Interviewer: The target is urease accessory protein UreE: MIRATSIIRRDAVDSDRVVDIITLDHGDRHRRRIMMNADGGTAFLLDLDRADVLEDGDAIRLDSGWLVAVKAAPEKLIKVSTENPLDLLTLAWHIGNRHVPAEITLEAIYIGYDHVLLDMLQGLGAKTKFVDRPFRPVRGAYHHHEHGGHSGDQHHGHGHG

The starting minibinder is: LAEFERDFRHLMRAKRRELEASDAFIDAYDRGASDEEQARLLAEYAREYARERRISRALLRKHPDIDLN

Folding the sequences together gives this model.
């Protein structure tokens, strides 16, 4: 069984060492220990000491020294937009109060499908649309806190549903 | 939206089966189970992975970009 015990961040990836690509949606990119099957057929055990987030452009280093590049898979998301920019900021606050992953841009907010959240946003007047795209939700403010401020739920929203 | 929700739940179930198959292999690997048991569980994982990938791609094709309002 091929094992992988480390992640190389995208700015350090040597493309000449990449032998395969793995395409993962957001839910599959926060793991410690799981079987993985790369797009080209490379099967391996991801076996990290601690759970980590695999971002688009990172690489998984196999015990052989070769790399599997991580690509963020398109996912079905809800694009949330408004005509008035202040309204979009207000919606971001409401979404944040629900503690769901959200990607935030100057033009729109992107969330995973959630019927209750969709109803709320439509009731507040948001324009909502399905889109297919990679999902890169914003990171929590205390992600790198040195004394490990307790978030209360490190496994929030993980796992195959 | 009812059709999408059914398909989305179907995908979520497929993802859970894949995770369960991965966990089953890892448990066998950790206990040093027989080569035959490890190969069987690895093959089961591979089938569940392929199934999840088919369901995921089908969901994206079936439900194109649309306004939800």
């Amino acid at each position: 069984m091929i094992r992988a015990t480390s992640i190389i961040r995208r700015d350090a990836v040597d493309s000449d060492r990449v032998v395969d690509i793995i395409t993962l949606d957001h839910g599959d990119r926060h793991r410690r220990r799981i079987m993985m099957n790369a797009d080209g057929g490379t099967a391996f055990l991801l076996d990290l000491d601690r759970a980590d987030v695999l971002e688009d452009g990172d690489a998984i280093r196999l015990d052989s020294g070769w790399l599997v590049a991580v690509k963020a898979a398109p996912e079905k998301l809800i694009k949330v937009s408004t005509e008035n920019p202040l309204d979009l900021l207000t919606l971001a606050w409401h979404i944040g109060n629900r503690h769901v992953p959200a990607e935030i841009t100057l033009e729109a907010i992107y969330i995973g499908y959630d019927h209750v959240l969709l109803d709320m946003l439509q009731g507040l007047g948001a324009k909502t649309k399905f889109v297919d795209r990679p999902f890169r939700p914003v990171r929590g403010a205390y992600h790198h806190h040195e004394h490990g401020g307790h978030s209360g739920d490190q496994h929030h929203g993980h796992g195959h549903g | 939206l009812a059709e999408f929700e059914r398909d989305f739940r179907h995908l979520m179930r497929a993802k859970r089966r894949e995770l369960e198959a991965s966990d089953a292999f890892i448990d066998a690997y950790d206990r040093g189970a027989s080569d035959e048991e490890q190969a069987r569980l690895l093959a089961e994982y591979a089938r569940e992975y392929a199934r999840e990938r088919r369901i995921s791609r089908a969901l994206l094709r079936k439900h194109p970009d649309i306004d939800l309002n």

All structures and outcomes here come from computation, and none is a measurement of binding.

What happens with K15->R/L68->M in the binder?

Designer: The pair gives a poorer predicted binder. R15 keeps the lysine's salt bridge to target D25. Like the leucine, M68 rests against target I78, L118 and T128 through F130, with the same backbone hydrogen bonds. These contacts don't explain the drop, and either substitution could be responsible.

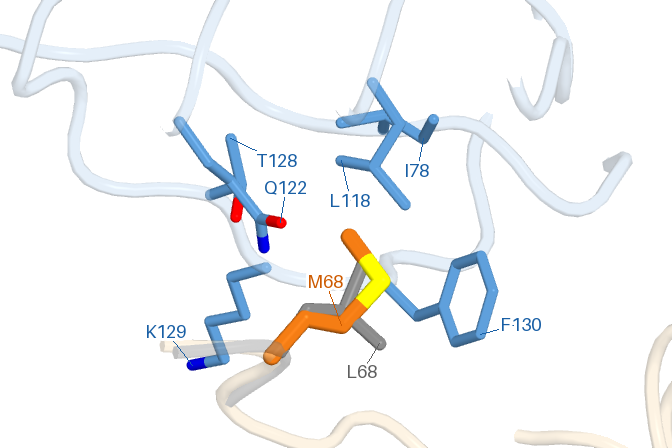
Binder L68->M, with the old side chain gray, the new one orange, and target residues including I78, L118 and F130 blue. Here and below, any dashes link polar atoms that lie close in one sampled model; the text follows the consensus of the predictions, so the two can differ.

Interviewer: What about K15->M/Y45->I?

Designer: That is a far poorer predicted binder, and it cannot be placed reliably on the target. Methionine lacks the charge to pair with target D25. Isoleucine lacks the ring and hydroxyl with which Y45, on the second helix, meets target M35 and N37. Either loss may matter.

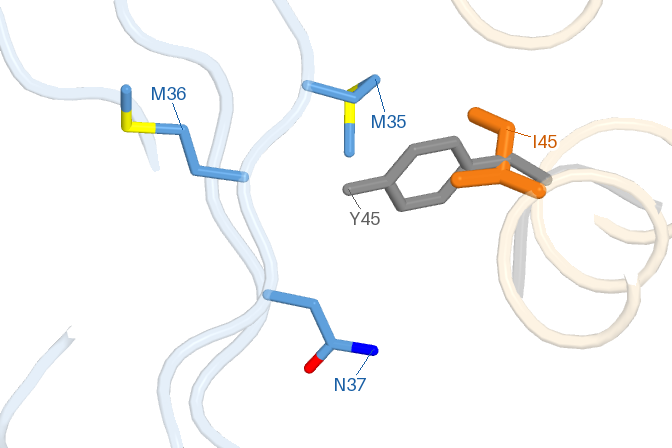
Binder Y45->I, overlaid on the earlier pose beside target M35, M36 and N37.

Interviewer: And S22->D, on the first helix?

Designer: Predicted binding is much poorer, with no dependable pose. The serine sits against target M35 and hydrogen-bonds to its backbone. A larger, charged aspartate probably fits badly so close to that strand, and it cannot donate a hydrogen bond as serine can.

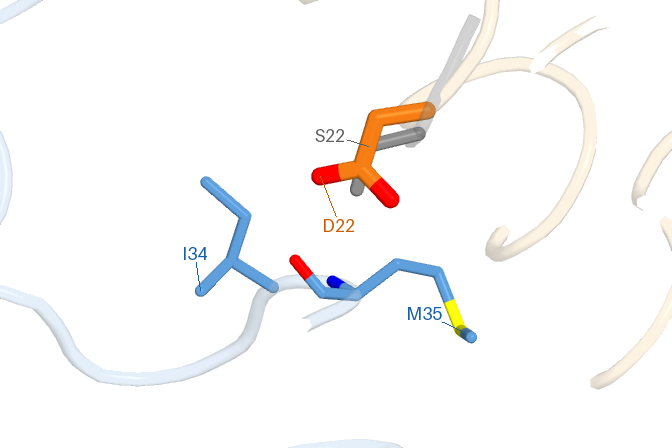
Binder S22->D, overlaid on the earlier pose near target I34 and M35.

Interviewer: How does K15->Y fare?

Designer: It makes a poorer predicted binder. The salt bridge to target D25 becomes a hydrogen bond from a neutral side chain, which suggests that charge is useful here. The starting design remains the parent sequence, the one each step builds on.

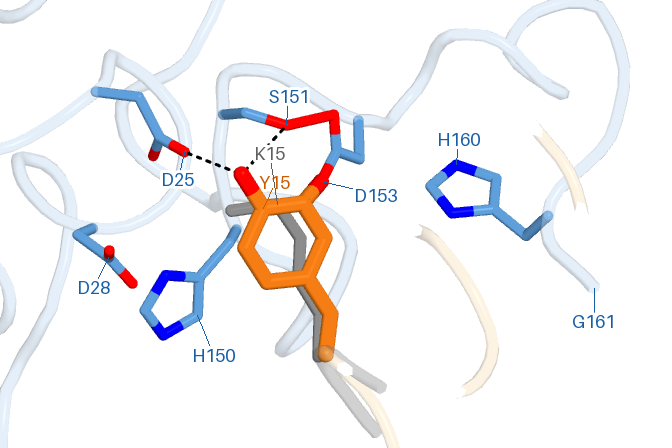
Binder K15->Y, with target residues including D25 and D28.

Interviewer: What does E5->Q/N69->Y do?

Designer: This too is a poorer predicted binder. Q5 preserves the glutamate's hydrogen bond and packing with target Y113. At the binder's tip, N69 hydrogen-bonds to target A126 and T128, whereas Y69 only grazes the surface. Those lost bonds are the likelier cause, though the step doesn't isolate them.

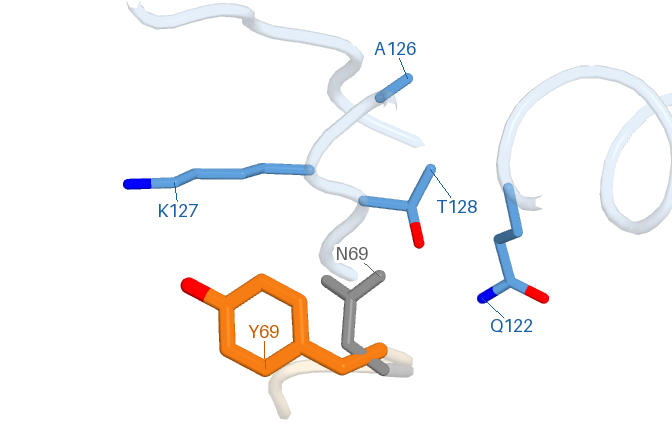
Binder N69->Y near target Q122, A126, K127 and T128.

Interviewer: And I66->R, in the binder's tail?

Designer: It yields a better predicted binder and becomes the parent sequence. Both residues make a backbone-to-backbone hydrogen bond with target F130, but only isoleucine also packs against it. Arginine may suit a partly exposed site, but the contacts don't account for the gain.

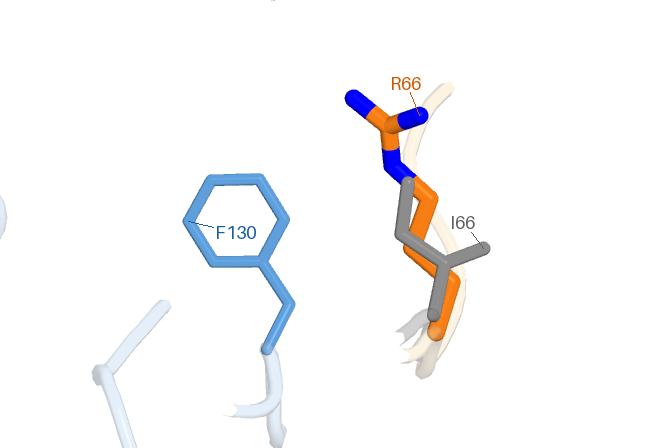
Binder I66->R beside target F130.

Interviewer: What about its neighbor, D67->N?

Designer: Predicted binding is about the same, so D67 stays. Both side chains merely brush the target strand around T128 and K129, so the charge seems to matter little.

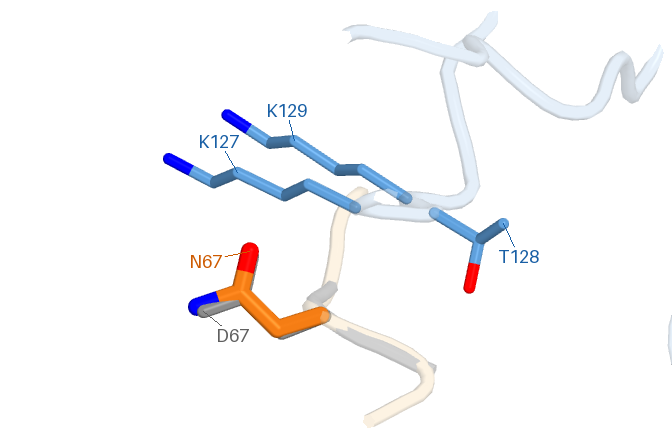
Binder D67->N alongside target K127, T128 and K129.

Interviewer: How does S22->T/I26->Q turn out?

Designer: The result is a far poorer predicted binder, with no trustworthy placement. In the parent sequence, S22 lies against target M35, and I26 against target R33, I34 and L45. Threonine's extra methyl may crowd the strand, or polar glutamine may suit the greasy patch badly. The effects can't be separated.

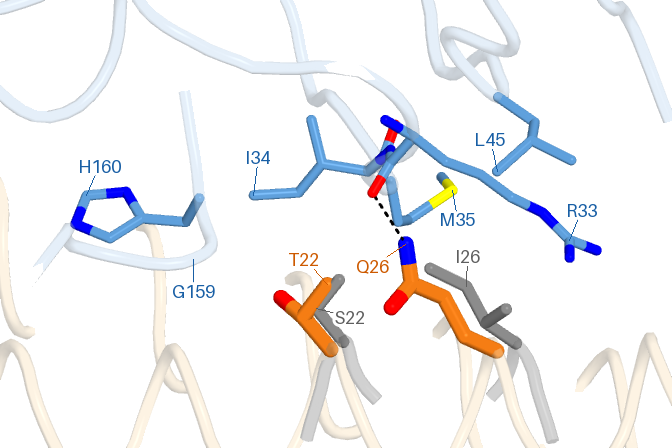
Binder S22->T/I26->Q, with target residues including R33, I34, M35 and L45.

Interviewer: And L19->E, on the same helix?

Designer: It is a comparable predicted binder and isn't kept. Packing against target I34 gives way to a salt bridge with target R31, while binder Y45 loses contact with target M36. The gains and losses may cancel.

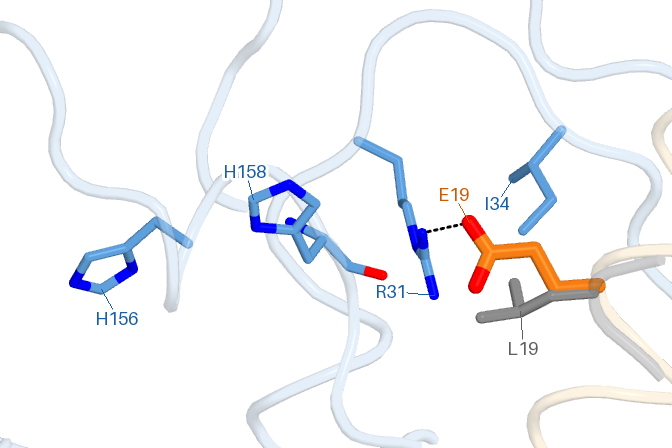
Binder L19->E, with target residues including R31 and I34.

Interviewer: What comes of Y45->F?

Designer: A better predicted binder, which is carried forward. Without the hydroxyl, the residue gives up its hydrogen bonds to the backbone of target M35 and N37, and it no longer leans on N37. The ring still covers M35 and M36, and binder R53 gains a salt bridge to target D28. I infer that the ring's packing matters more than those hydrogen bonds, which may not repay the cost of taking a hydroxyl out of water.

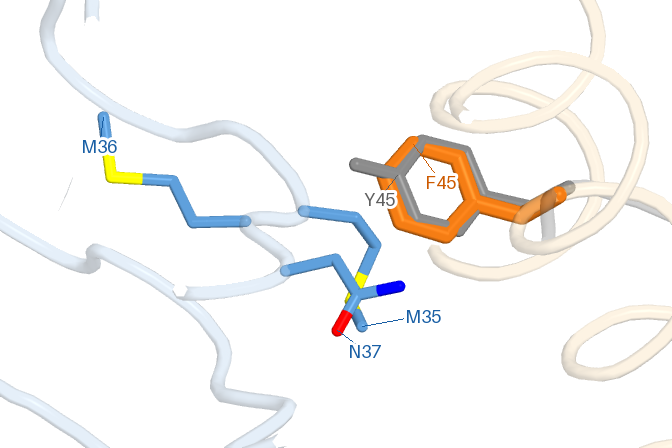
Binder Y45->F beside target M35, M36 and N37.

Interviewer: What about L1->K?

Designer: Predicted binding hardly moves, and L1 stays. Leucine touches target F130, while lysine finds no lasting partner, so this contact at the chain's end looks dispensable.

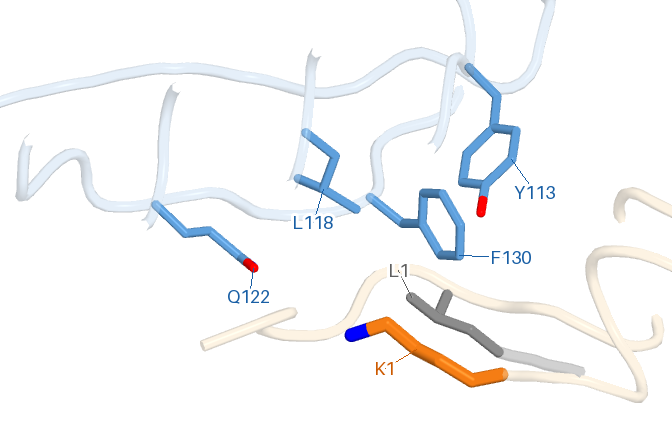
Binder L1->K with target Y113, L118, Q122 and F130.

Interviewer: How does L19->M/F45->R compare?

Designer: It is a poorer predicted binder than the parent sequence. Position 19 only skims the target either way. R45 hydrogen-bonds to target M35 and N37 but loses the packing on M36. Nearby, binder L42 gains contact with target M35, while S22 and I26 stop packing there and Y49 loses its hydrogen bond to target N37. Arginine may unsettle this patch, although M19 could contribute.

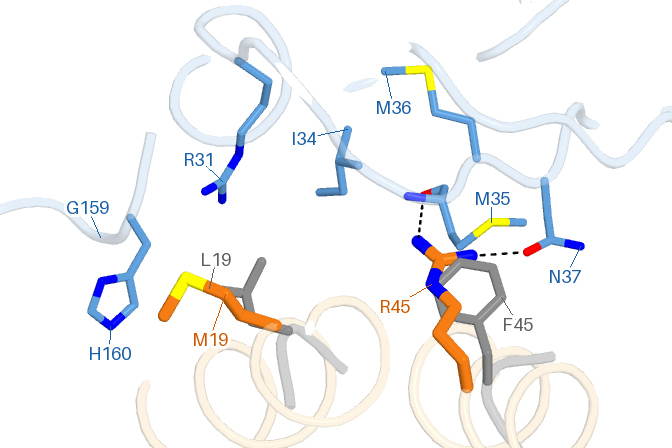
Binder L19->M/F45->R, with target residues including R31, M35, M36 and N37.

Interviewer: And L1->D/D67->N?

Designer: As a predicted binder it is roughly level, so neither substitution is kept. D1 lets go of target F130, N67 remains at the fringe of target T128 and K129, and binder N69 picks up contact with target Q122. Both substituted positions again look tolerant.

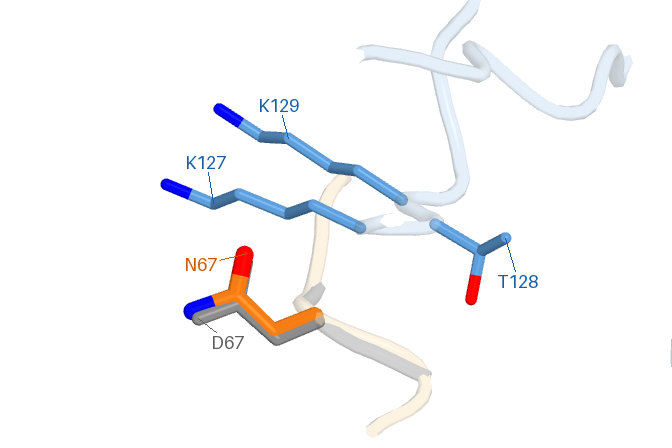
Binder D67->N near target K127, T128 and K129.

Interviewer: What happens with E18->R/A46->L?

Designer: Together they make a better predicted binder, and both enter the parent sequence. On the first helix, E18 puts a negative charge near target D28, whereas R18 forms a salt bridge with it, despite lying near target R31. On the second, leucine packs against target N37, which alanine scarcely reaches. Binder R53 loses its bridge to D28, and binder E52 now sits near that like charge. Better charge pairing, fuller packing or both may outweigh those costs.

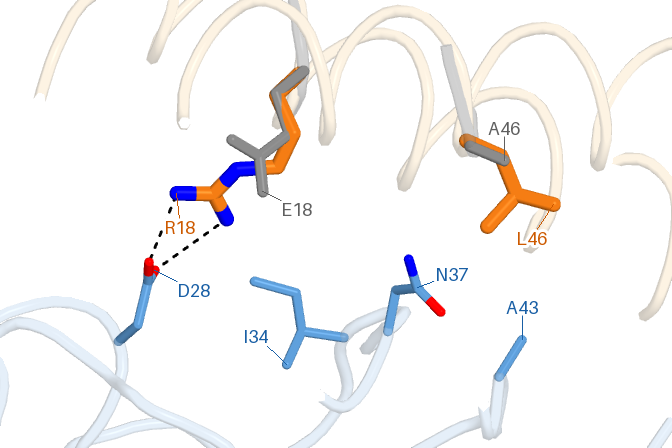
Binder E18->R/A46->L with target D28, I34, N37 and A43.

Interviewer: What does D67->F do?

Designer: It leaves predicted binding essentially unchanged and isn't retained. The ring lies on target K127 and K129, which aspartate only brushes, and binder N69 gains contact with target Q122. Extra packing against flexible lysines may be worth little.

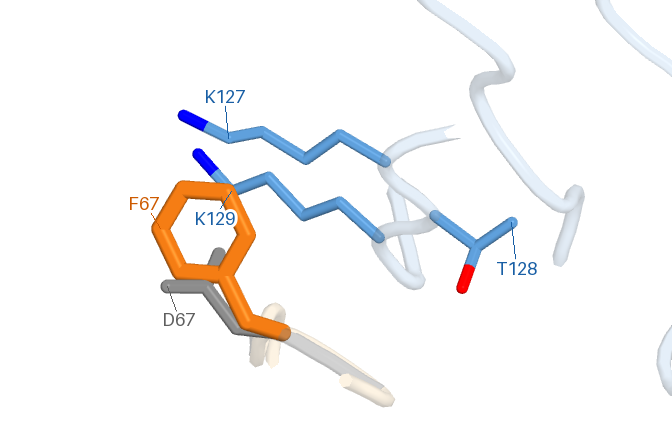
Binder D67->F alongside target K127, T128 and K129.

Interviewer: And Y49->R/N69->Q?

Designer: That is neither a better nor a poorer predicted binder, so the parent sequence stands. Q69 keeps the hydrogen bonds to target A126 and T128. R49 loses the tyrosine's packing and hydrogen bond with target N37, but binder F45 now packs there and binder R53 bonds to its backbone, perhaps compensating.

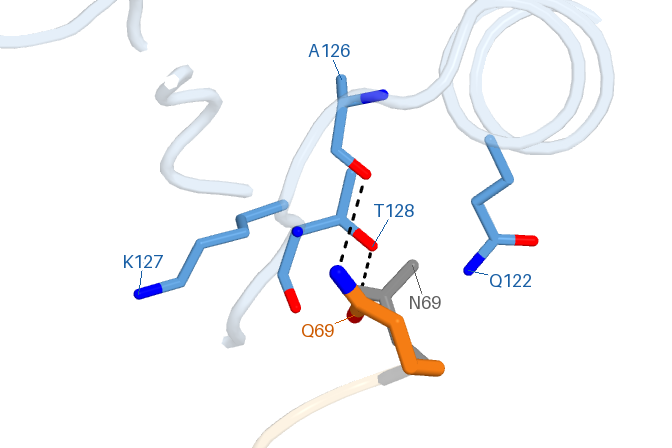
Binder N69->Q near target Q122, A126, K127 and T128.

Interviewer: Which design comes out best overall?

Designer: The one carrying E18->R/Y45->F/A46->L/I66->R. It is a far better predicted binder than the start, with a confidently modelled interface.

Its sequence is: LAEFERDFRHLMRAKRRRLEASDAFIDAYDRGASDEEQARLLAEFLREYARERRISRALLRKHPDRDLN

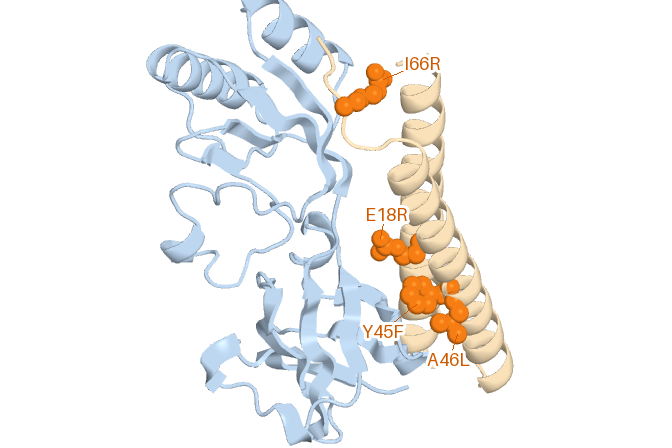
The final complex, with the target pale blue, the binder pale orange and side chains that differ from the start as orange spheres.

Interviewer: What does this target want from a binder?

Designer: The predictions favor close packing around target R33 through N37: a small serine at binder position 22, phenylalanine at 45 and, judging from paired substitutions, hydrophobic residues at 26 and 46. Opposite target D25 and D28, they favor lysine at 15 and probably arginine at 18.

In the modelled tail, the backbone pairs with target T128 and F130. Arginine is preferred to isoleucine at 66, leucine at 68 fills a hydrophobic patch, and an amide at 69 supplies hydrogen bonds. Binder positions 1 and 67 tolerate the substitutions tried.

The predictions argue against aspartate at 22 and losing the charge at 15. Less certainly, they disfavor glutamine at 26, a nonaromatic residue at 45 and tyrosine at 69.